# Minibinder variants against ribosomal protein uS5

The target is bacterial uS5, a protein of the small ribosomal subunit.

Target sequence: MPRDRKRQNDSDLQERVVYIHRVSKTVKGGRRMSLLALVVVGDGKGNVGIGTGKSAEVPLAIQKAVDDAKKNMFKVPVTEHGSIPHAVEGHFGAGRVLIKPAFEGTGVIAGGPVRPLFELAGINNVLSKSLGTDNALNIIKAAAEGLKSLSSPEDSAERRGLTVSEMFSGKEA

Starting binder, 67 residues: DRFVRAFQRRIARVRSERQAMGAFRYLRDQYRRGKVSRDDFIFLLVQLAAHAGSVTLQREFFRYFRQ

In silico complex, binder last:
Amino acid sequence: MPRDRKRQNDSDLQERVVYIHRVSKTVKGGRRMSLLALVVVGDGKGNVGIGTGKSAEVPLAIQKAVDDAKKNMFKVPVTEHGSIPHAVEGHFGAGRVLIKPAFEGTGVIAGGPVRPLFELAGINNVLSKSLGTDNALNIIKAAAEGLKSLSSPEDSAERRGLTVSEMFSGKEA
Amino acid sequence: DRFVRAFQRRIARVRSERQAMGAFRYLRDQYRRGKVSRDDFIFLLVQLAAHAGSVTLQREFFRYFRQ
């Protein structure tokens, strides 16, 4: 649980640069260096975001990516044991990422690009495997889409206009 | 460009935290000597930090990033 008094926003929100990559851009009849930064931000308490930024300068690309990640934060229904409620497969572009719950003590078993996403979300026990491309941007975006699609029982009941109890009593249908 | 490409090849060969720190110290020395621009230094440092999966190098990167 977060410390909820002082420094809550500062000390609880961490940033990680997953990578920064040069991309070519043709401008004014010449070649210009442009940089694409990929950043993850998170509070370790279920709130996490990913963002990208492009700029000719490294500091600006990273700051844009940080700002973008903060604007696109979402809540993951992290279980009391630091995992997720059910398995999902995320998809983005050619990226496909399988994400499965894991028991306490398993740790984060994941490829390099997605590990910061799980860690900064506060997911401490998870199994994940990339099934598609090895493009890091597509991989982490696919994982994020998977995490966004997770449902808690409470959210599902609200969407259907049912209480959680009513939803489970209808399980035979 | 020649330095950047050569250092990127070194980054690709990094297998351990020790190797990552050695590469960082070399890069920092070249930057301090004026052999590498600030933009290239920051660019290579963050690539090294991300490649190595090094929390220590992420911390060093943000320290320089905020100068």

The site combines a target strand running from E15 to R22, the nearby strand residue L35, and a helix bearing V58, P59 and I62. Binder helices 3 and 4 face this surface. All structures and binding outcomes here come from a predictive model rather than from experiment. Mutations are always in the binder, and the running best is initially the starting design.

## A50G

Binder A50, in helix 3, grazes target V17, V18 and Y19. Glycine is predicted to diminish binding. The model cannot place the mutant reliably, perhaps because glycine weakens the helix and removes what little packing the methyl offers.

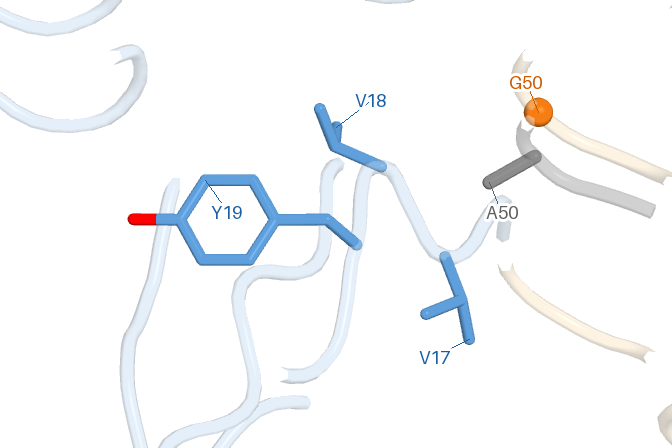
A50G beside target V17, V18 and Y19, with the old side chain gray, the new residue orange and target residues blue. Throughout, dashed lines are the polar contacts of just the one model drawn; only those that persist from model to model count as bonds in the text.

## F65Y

In helix 4, binder F65 rests against target P59 and I62. Tyrosine ranks worse. No dependable pose emerges, but the added hydroxyl may be poorly suited to this nonpolar patch.

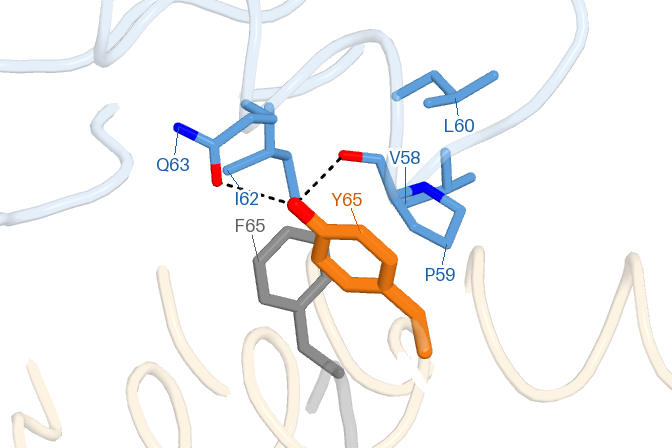
F65Y near target P59, I62 and Q63.

## F43V+A50M+Q58G

Binder F43 covers target I20, L35 and V58, A50 skims the strand, and Q58 hydrogen-bonds to the backbone of target V17. The combination gives a predicted loss. Its placement is uncertain; losing the ring or the hydrogen bond could be responsible, but no mutation is isolated.

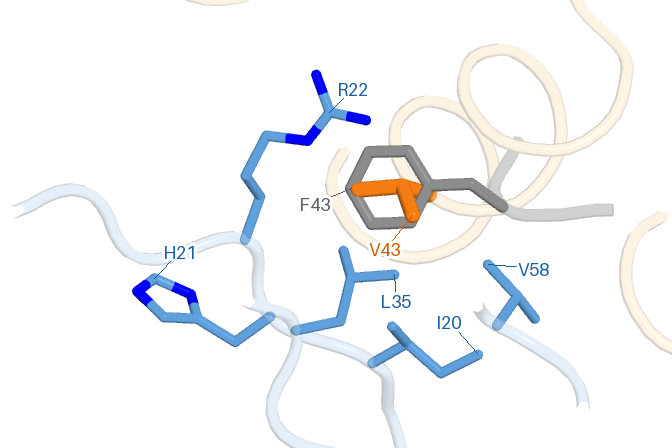
F43V near target I20, L35 and V58.

## I42L+Q58N+F62L

Binder I42 touches target V58, Q58 bonds to the strand backbone, and F62 lies on target E15 and V17. This mutant scores below the running best. Its contacts are unresolved, though asparagine may be too short for the bond and leucine too small to replace the ring.

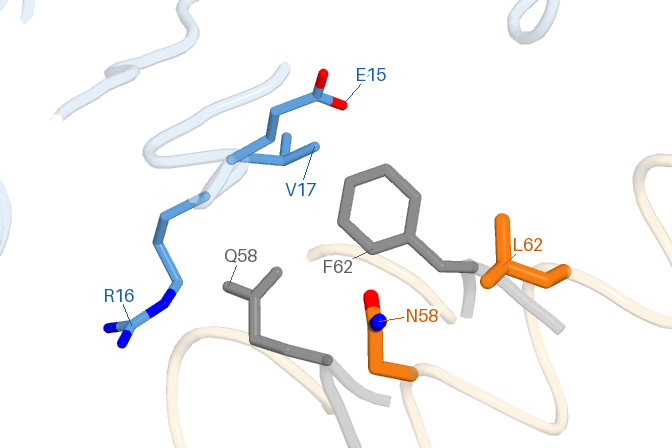
Q58N+F62L beside target E15, R16 and V17.

## F62L

Here binder F62, over target E15 and V17, changes alone. The mutant is less likely to bind, by the model. It has no reliable pose, which suggests that hydrophobicity is insufficient without the broad aromatic face.

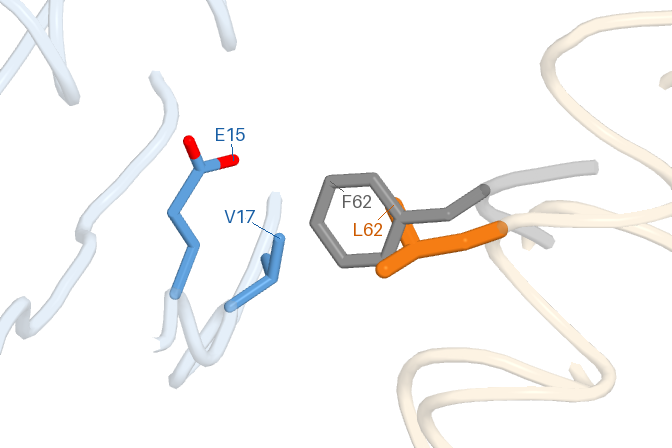
F62L beside target E15 and V17.

## I42L+F65V+R66I

Binder I42 meets target V58, F65 meets target P59 and I62, and R66 forms a salt bridge with target E15. The result is a large predicted gain, and this mutant becomes the running best.

Binder L42 now spans target V58 and P59, V65 retains only P59, and I66 makes no lasting contact. Binder F61 also gains target V58, and F62 gains target I62. A smaller residue at 65 may let these rings settle closer, although credit cannot be divided among the mutations. The salt bridge appears dispensable in this setting.

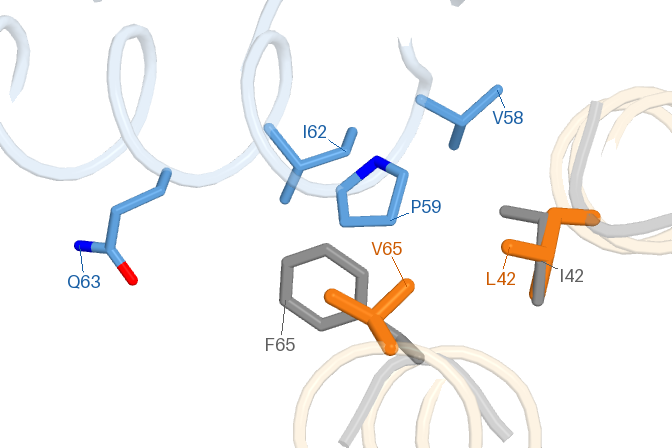
I42L+F65V near target V58, P59 and I62.

## D40G+Q58Y+F61W

Binder D40 pairs with target R22, Q58 leans on target R16 while bonding to the V17 backbone, and F61 sits among target V17, V58 and I62. The mutant ranks far worse. The model finds no convincing arrangement, possibly because polar contacts are lost and tryptophan crowds the site.

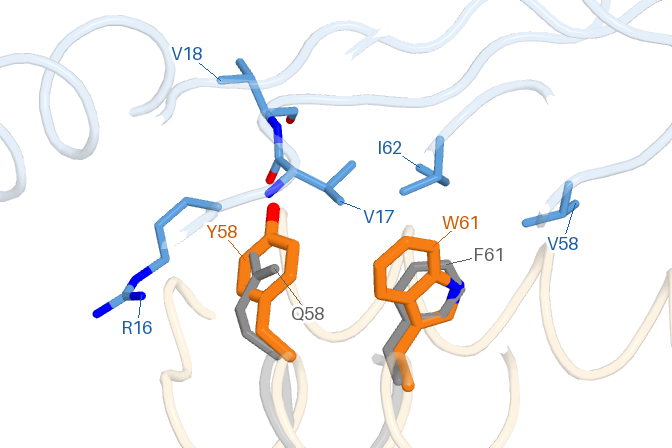
Q58Y+F61W, overlaid on the earlier design's pose, near target R16, V17, V58 and I62.

## A50I

In the running best, binder A50 only brushes target V17 and V18. Isoleucine is predicted to boost binding greatly and is carried forward.

I50 packs against target V17, V18 and Y19, probably filling space that alanine leaves empty. Binder D39 gains a salt bridge to target R22, along with packing and a backbone hydrogen bond at target V58. Binder Q47 loses its hydrogen bond to the target I20 backbone, apparently an affordable trade.

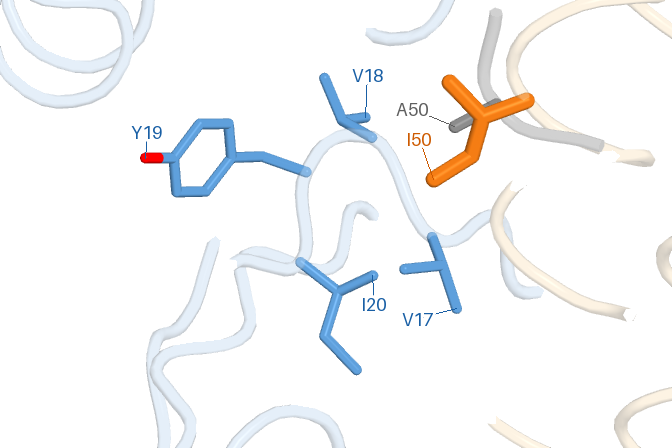
A50I beside target V17, V18 and Y19.

## V46Y+V55E+Q58Y

Binder V46 lies against target V17 and I20, V55 grazes target R16, and Q58 engages target R16 and V17. A large predicted loss follows. No trustworthy pose results; either tyrosine could be too bulky to fit against the strand.

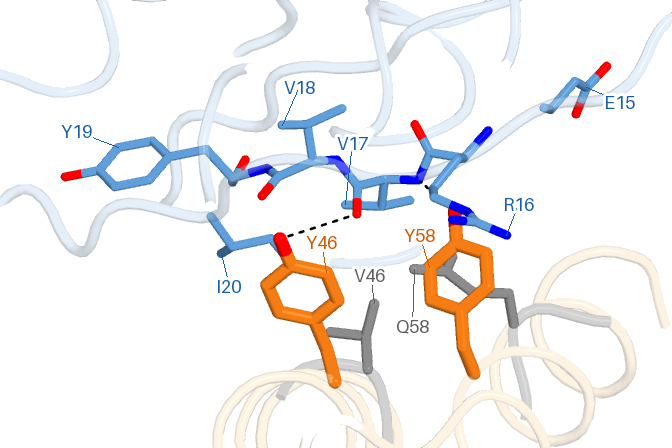
V46Y+Q58Y along target E15 to I20.

## D39W+D40H+Q58K

Binder D39 and D40 both pair with target R22, while D39 and Q58 bond to the backbones of target V58 and V17, respectively. This mutant scores far below the running best. Its geometry is uncertain, but removing both acids plausibly leaves target R22 unpartnered, and lysine may repel target R16.

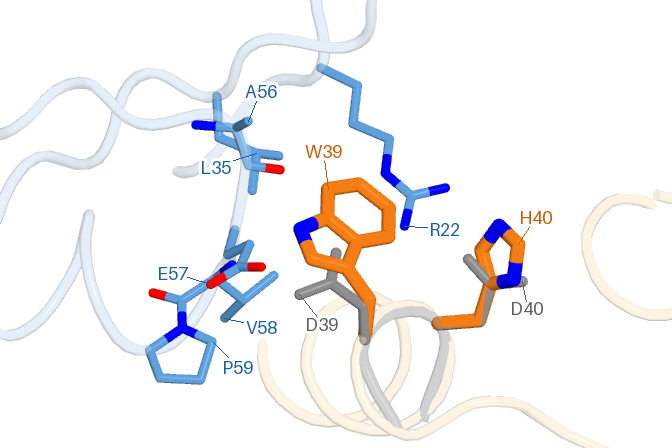
D39W+D40H, overlaid on the earlier design's pose, near target R22, E57 and V58.

## F43D

The ring of binder F43 contacts target I20, R22 and L35. Aspartate is predicted to diminish binding sharply. The model settles on no clear complex; burying a charge against target I20 and L35 probably costs more than attraction to R22 could repay.

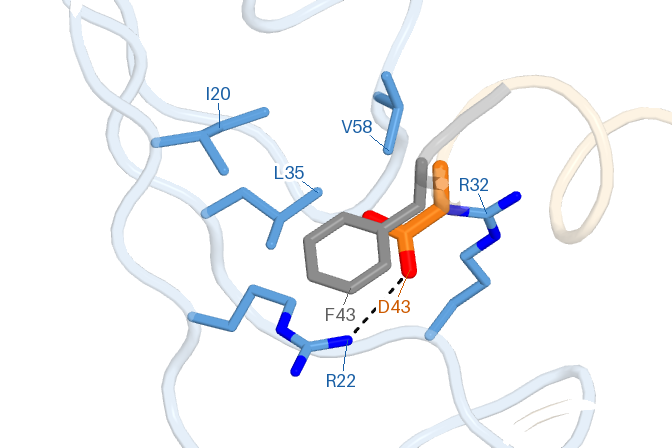
F43D near target I20, R22 and L35.

## I50F

Binder I50 covers target V17, V18 and Y19. With phenylalanine, the design ranks far worse. It cannot be placed confidently, suggesting that a rigid ring overfills the space isoleucine occupies.

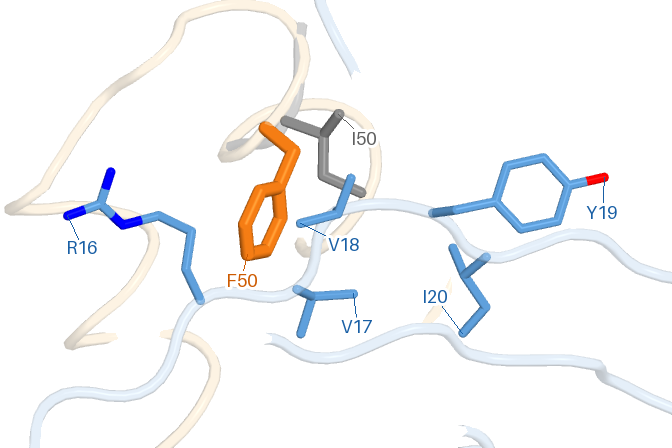
I50F, overlaid on the earlier design's pose, beside target V17, V18 and Y19.

## Q58Y

Binder Q58 rests on target R16 and hydrogen-bonds to the V17 backbone. Tyrosine alone brings a large predicted loss. No reliable contacts remain to inspect, but the ring probably cannot reproduce the amide's bonding geometry. This mutation could suffice to explain the earlier combinations containing it.

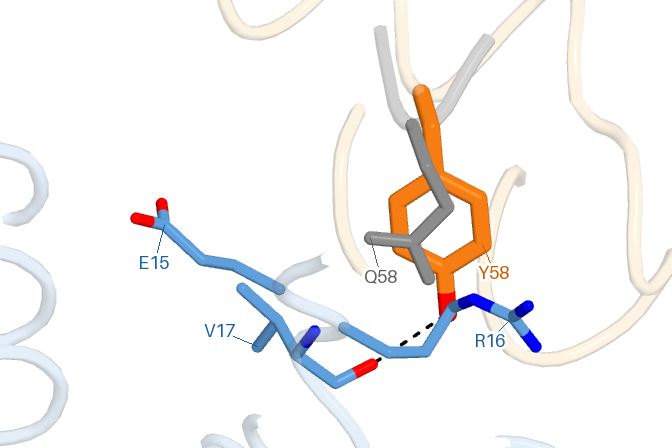
Q58Y beside target E15, R16 and V17.

## R38V+D39L+V65L

Binder R38 skims target P59, D39 engages target R22 and V58, and V65 presses on target P59. By the model, this mutant is far less likely to bind. Its pose is unresolved; one plausible cause is that leucine cannot make the polar contacts of D39.

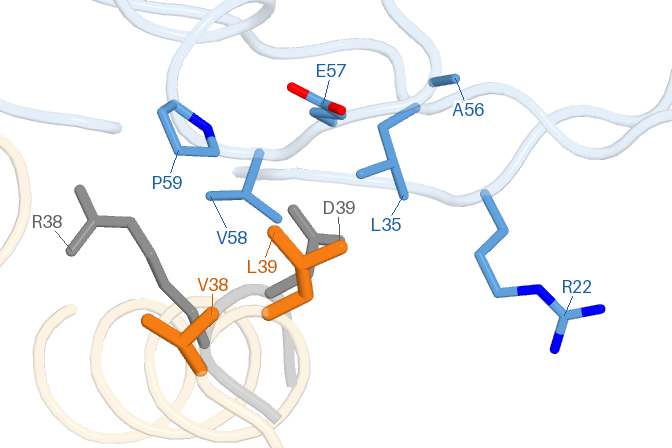
R38V+D39L near target R22, V58 and P59.

## F62R

Binder F62 lies across target E15, V17 and I62. Arginine scores far below the running best. R62 hydrogen-bonds to the target E15 backbone but loses the ring's packing, and binder D39 releases target R22 and V58. The new bond seems a poor exchange for aromatic burial, consistent with F62L.

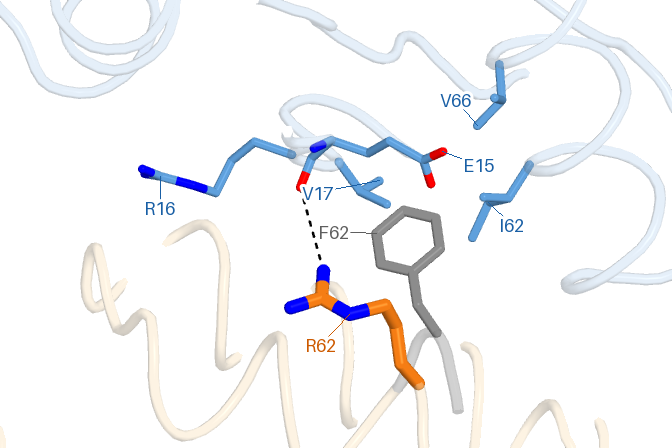
F62R near target E15, V17 and I62.

## D39I+F43M+F61L

Binder D39 holds target R22 and V58; F43 covers target I20, R22 and L35; and F61 meets target V17, V58 and I62. The mutant ranks worse.

I39 only brushes the target, M43 contacts target I20, L35 and V58, and L61 keeps target V17 and I62. Binder F62 gains target V66, while V65 shifts from target P59 to I62. Retained nonpolar packing may partly offset the missing aspartate contacts.

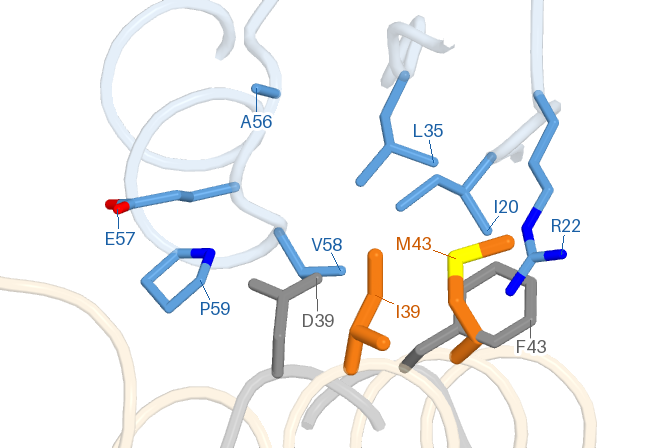
D39I+F43M near target I20, R22, L35 and V58.

## I50L+F61V+V65L

Binder I50 spans target V17 to Y19, F61 bridges the target's strand and helix, and V65 touches target P59. Together the mutations are predicted to diminish binding greatly.

L50 keeps only target V18, V61 scarcely reaches target V17 and I62, and binder D39 loses its salt bridge. Although L65 adds target I62 and binder F62 adds target V66, thinner packing around target V17 probably outweighs both.

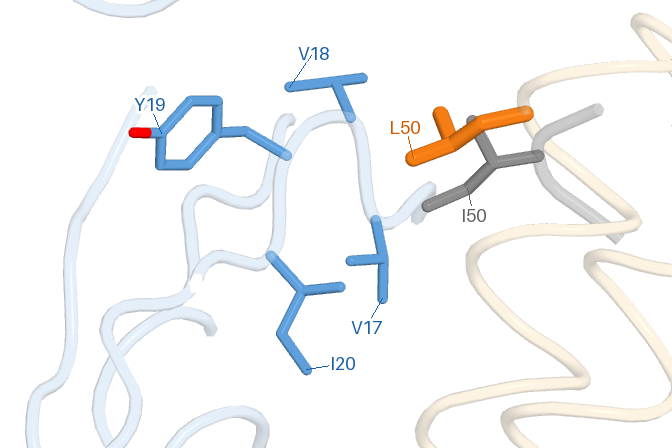
I50L beside target V17, V18 and Y19.

## V46A

Binder V46 sits against target V17 and I20. Alanine ranks better and joins the running best. A46 touches only target I20, but binder F62 gains target V39 and V65 gains target I62. The smaller side chain may allow its neighbors a closer approach.

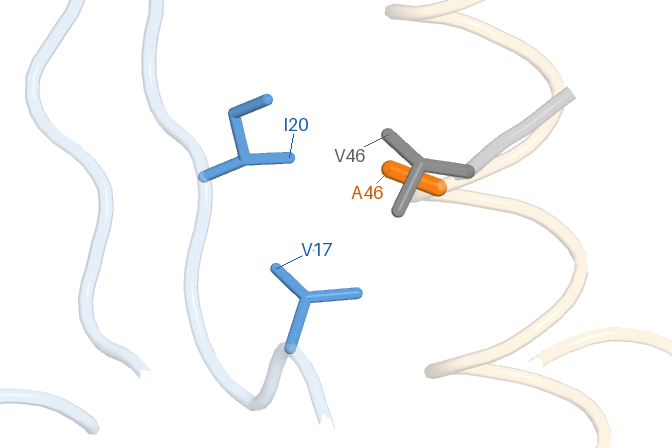
V46A beside target V17 and I20.

## I42L+V46A+A50I+F65V+R66I

The best design overall carries these mutations and ranks far better than the start in the predictions.

Final sequence: DRFVRAFQRRIARVRSERQAMGAFRYLRDQYRRGKVSRDDFLFLLAQLAIHAGSVTLQREFFRYVIQ

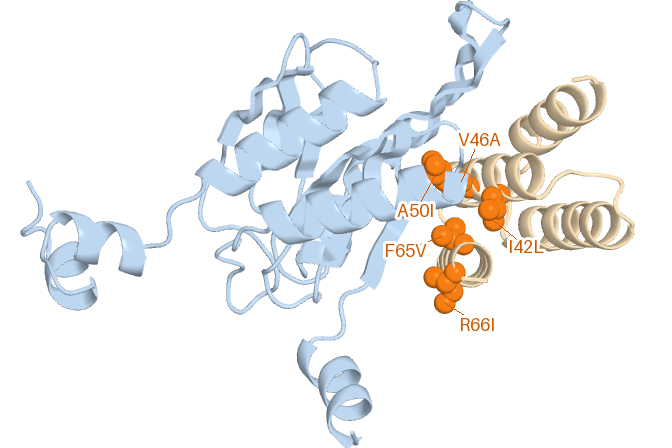
The final complex, with the target pale blue, the binder pale orange and side chains that differ from the start as orange spheres.

The predictions favor a closely fitted hydrophobic face across the target's strand and helix. Phenylalanine is preferred at binder 43, over target I20 and L35, and at 62, over target V17 and I62. It also appears suited to 61, though that position changes only in combinations. Size matters along the strand: binder 50 favors isoleucine over glycine, alanine or phenylalanine, whereas 46 favors alanine over valine. Binder L42 and V65, introduced together with I66, supply aliphatic packing around target P59.

Around this core, the model favors glutamine at binder 58 for the target V17 backbone. With less direct support, it favors aspartates at 39 and 40, which in the final design engage the target V58 backbone and R22, respectively. The predictions argue against aspartate at 43, arginine or leucine at 62, added rings at 50 or 58, and tyrosine at 65.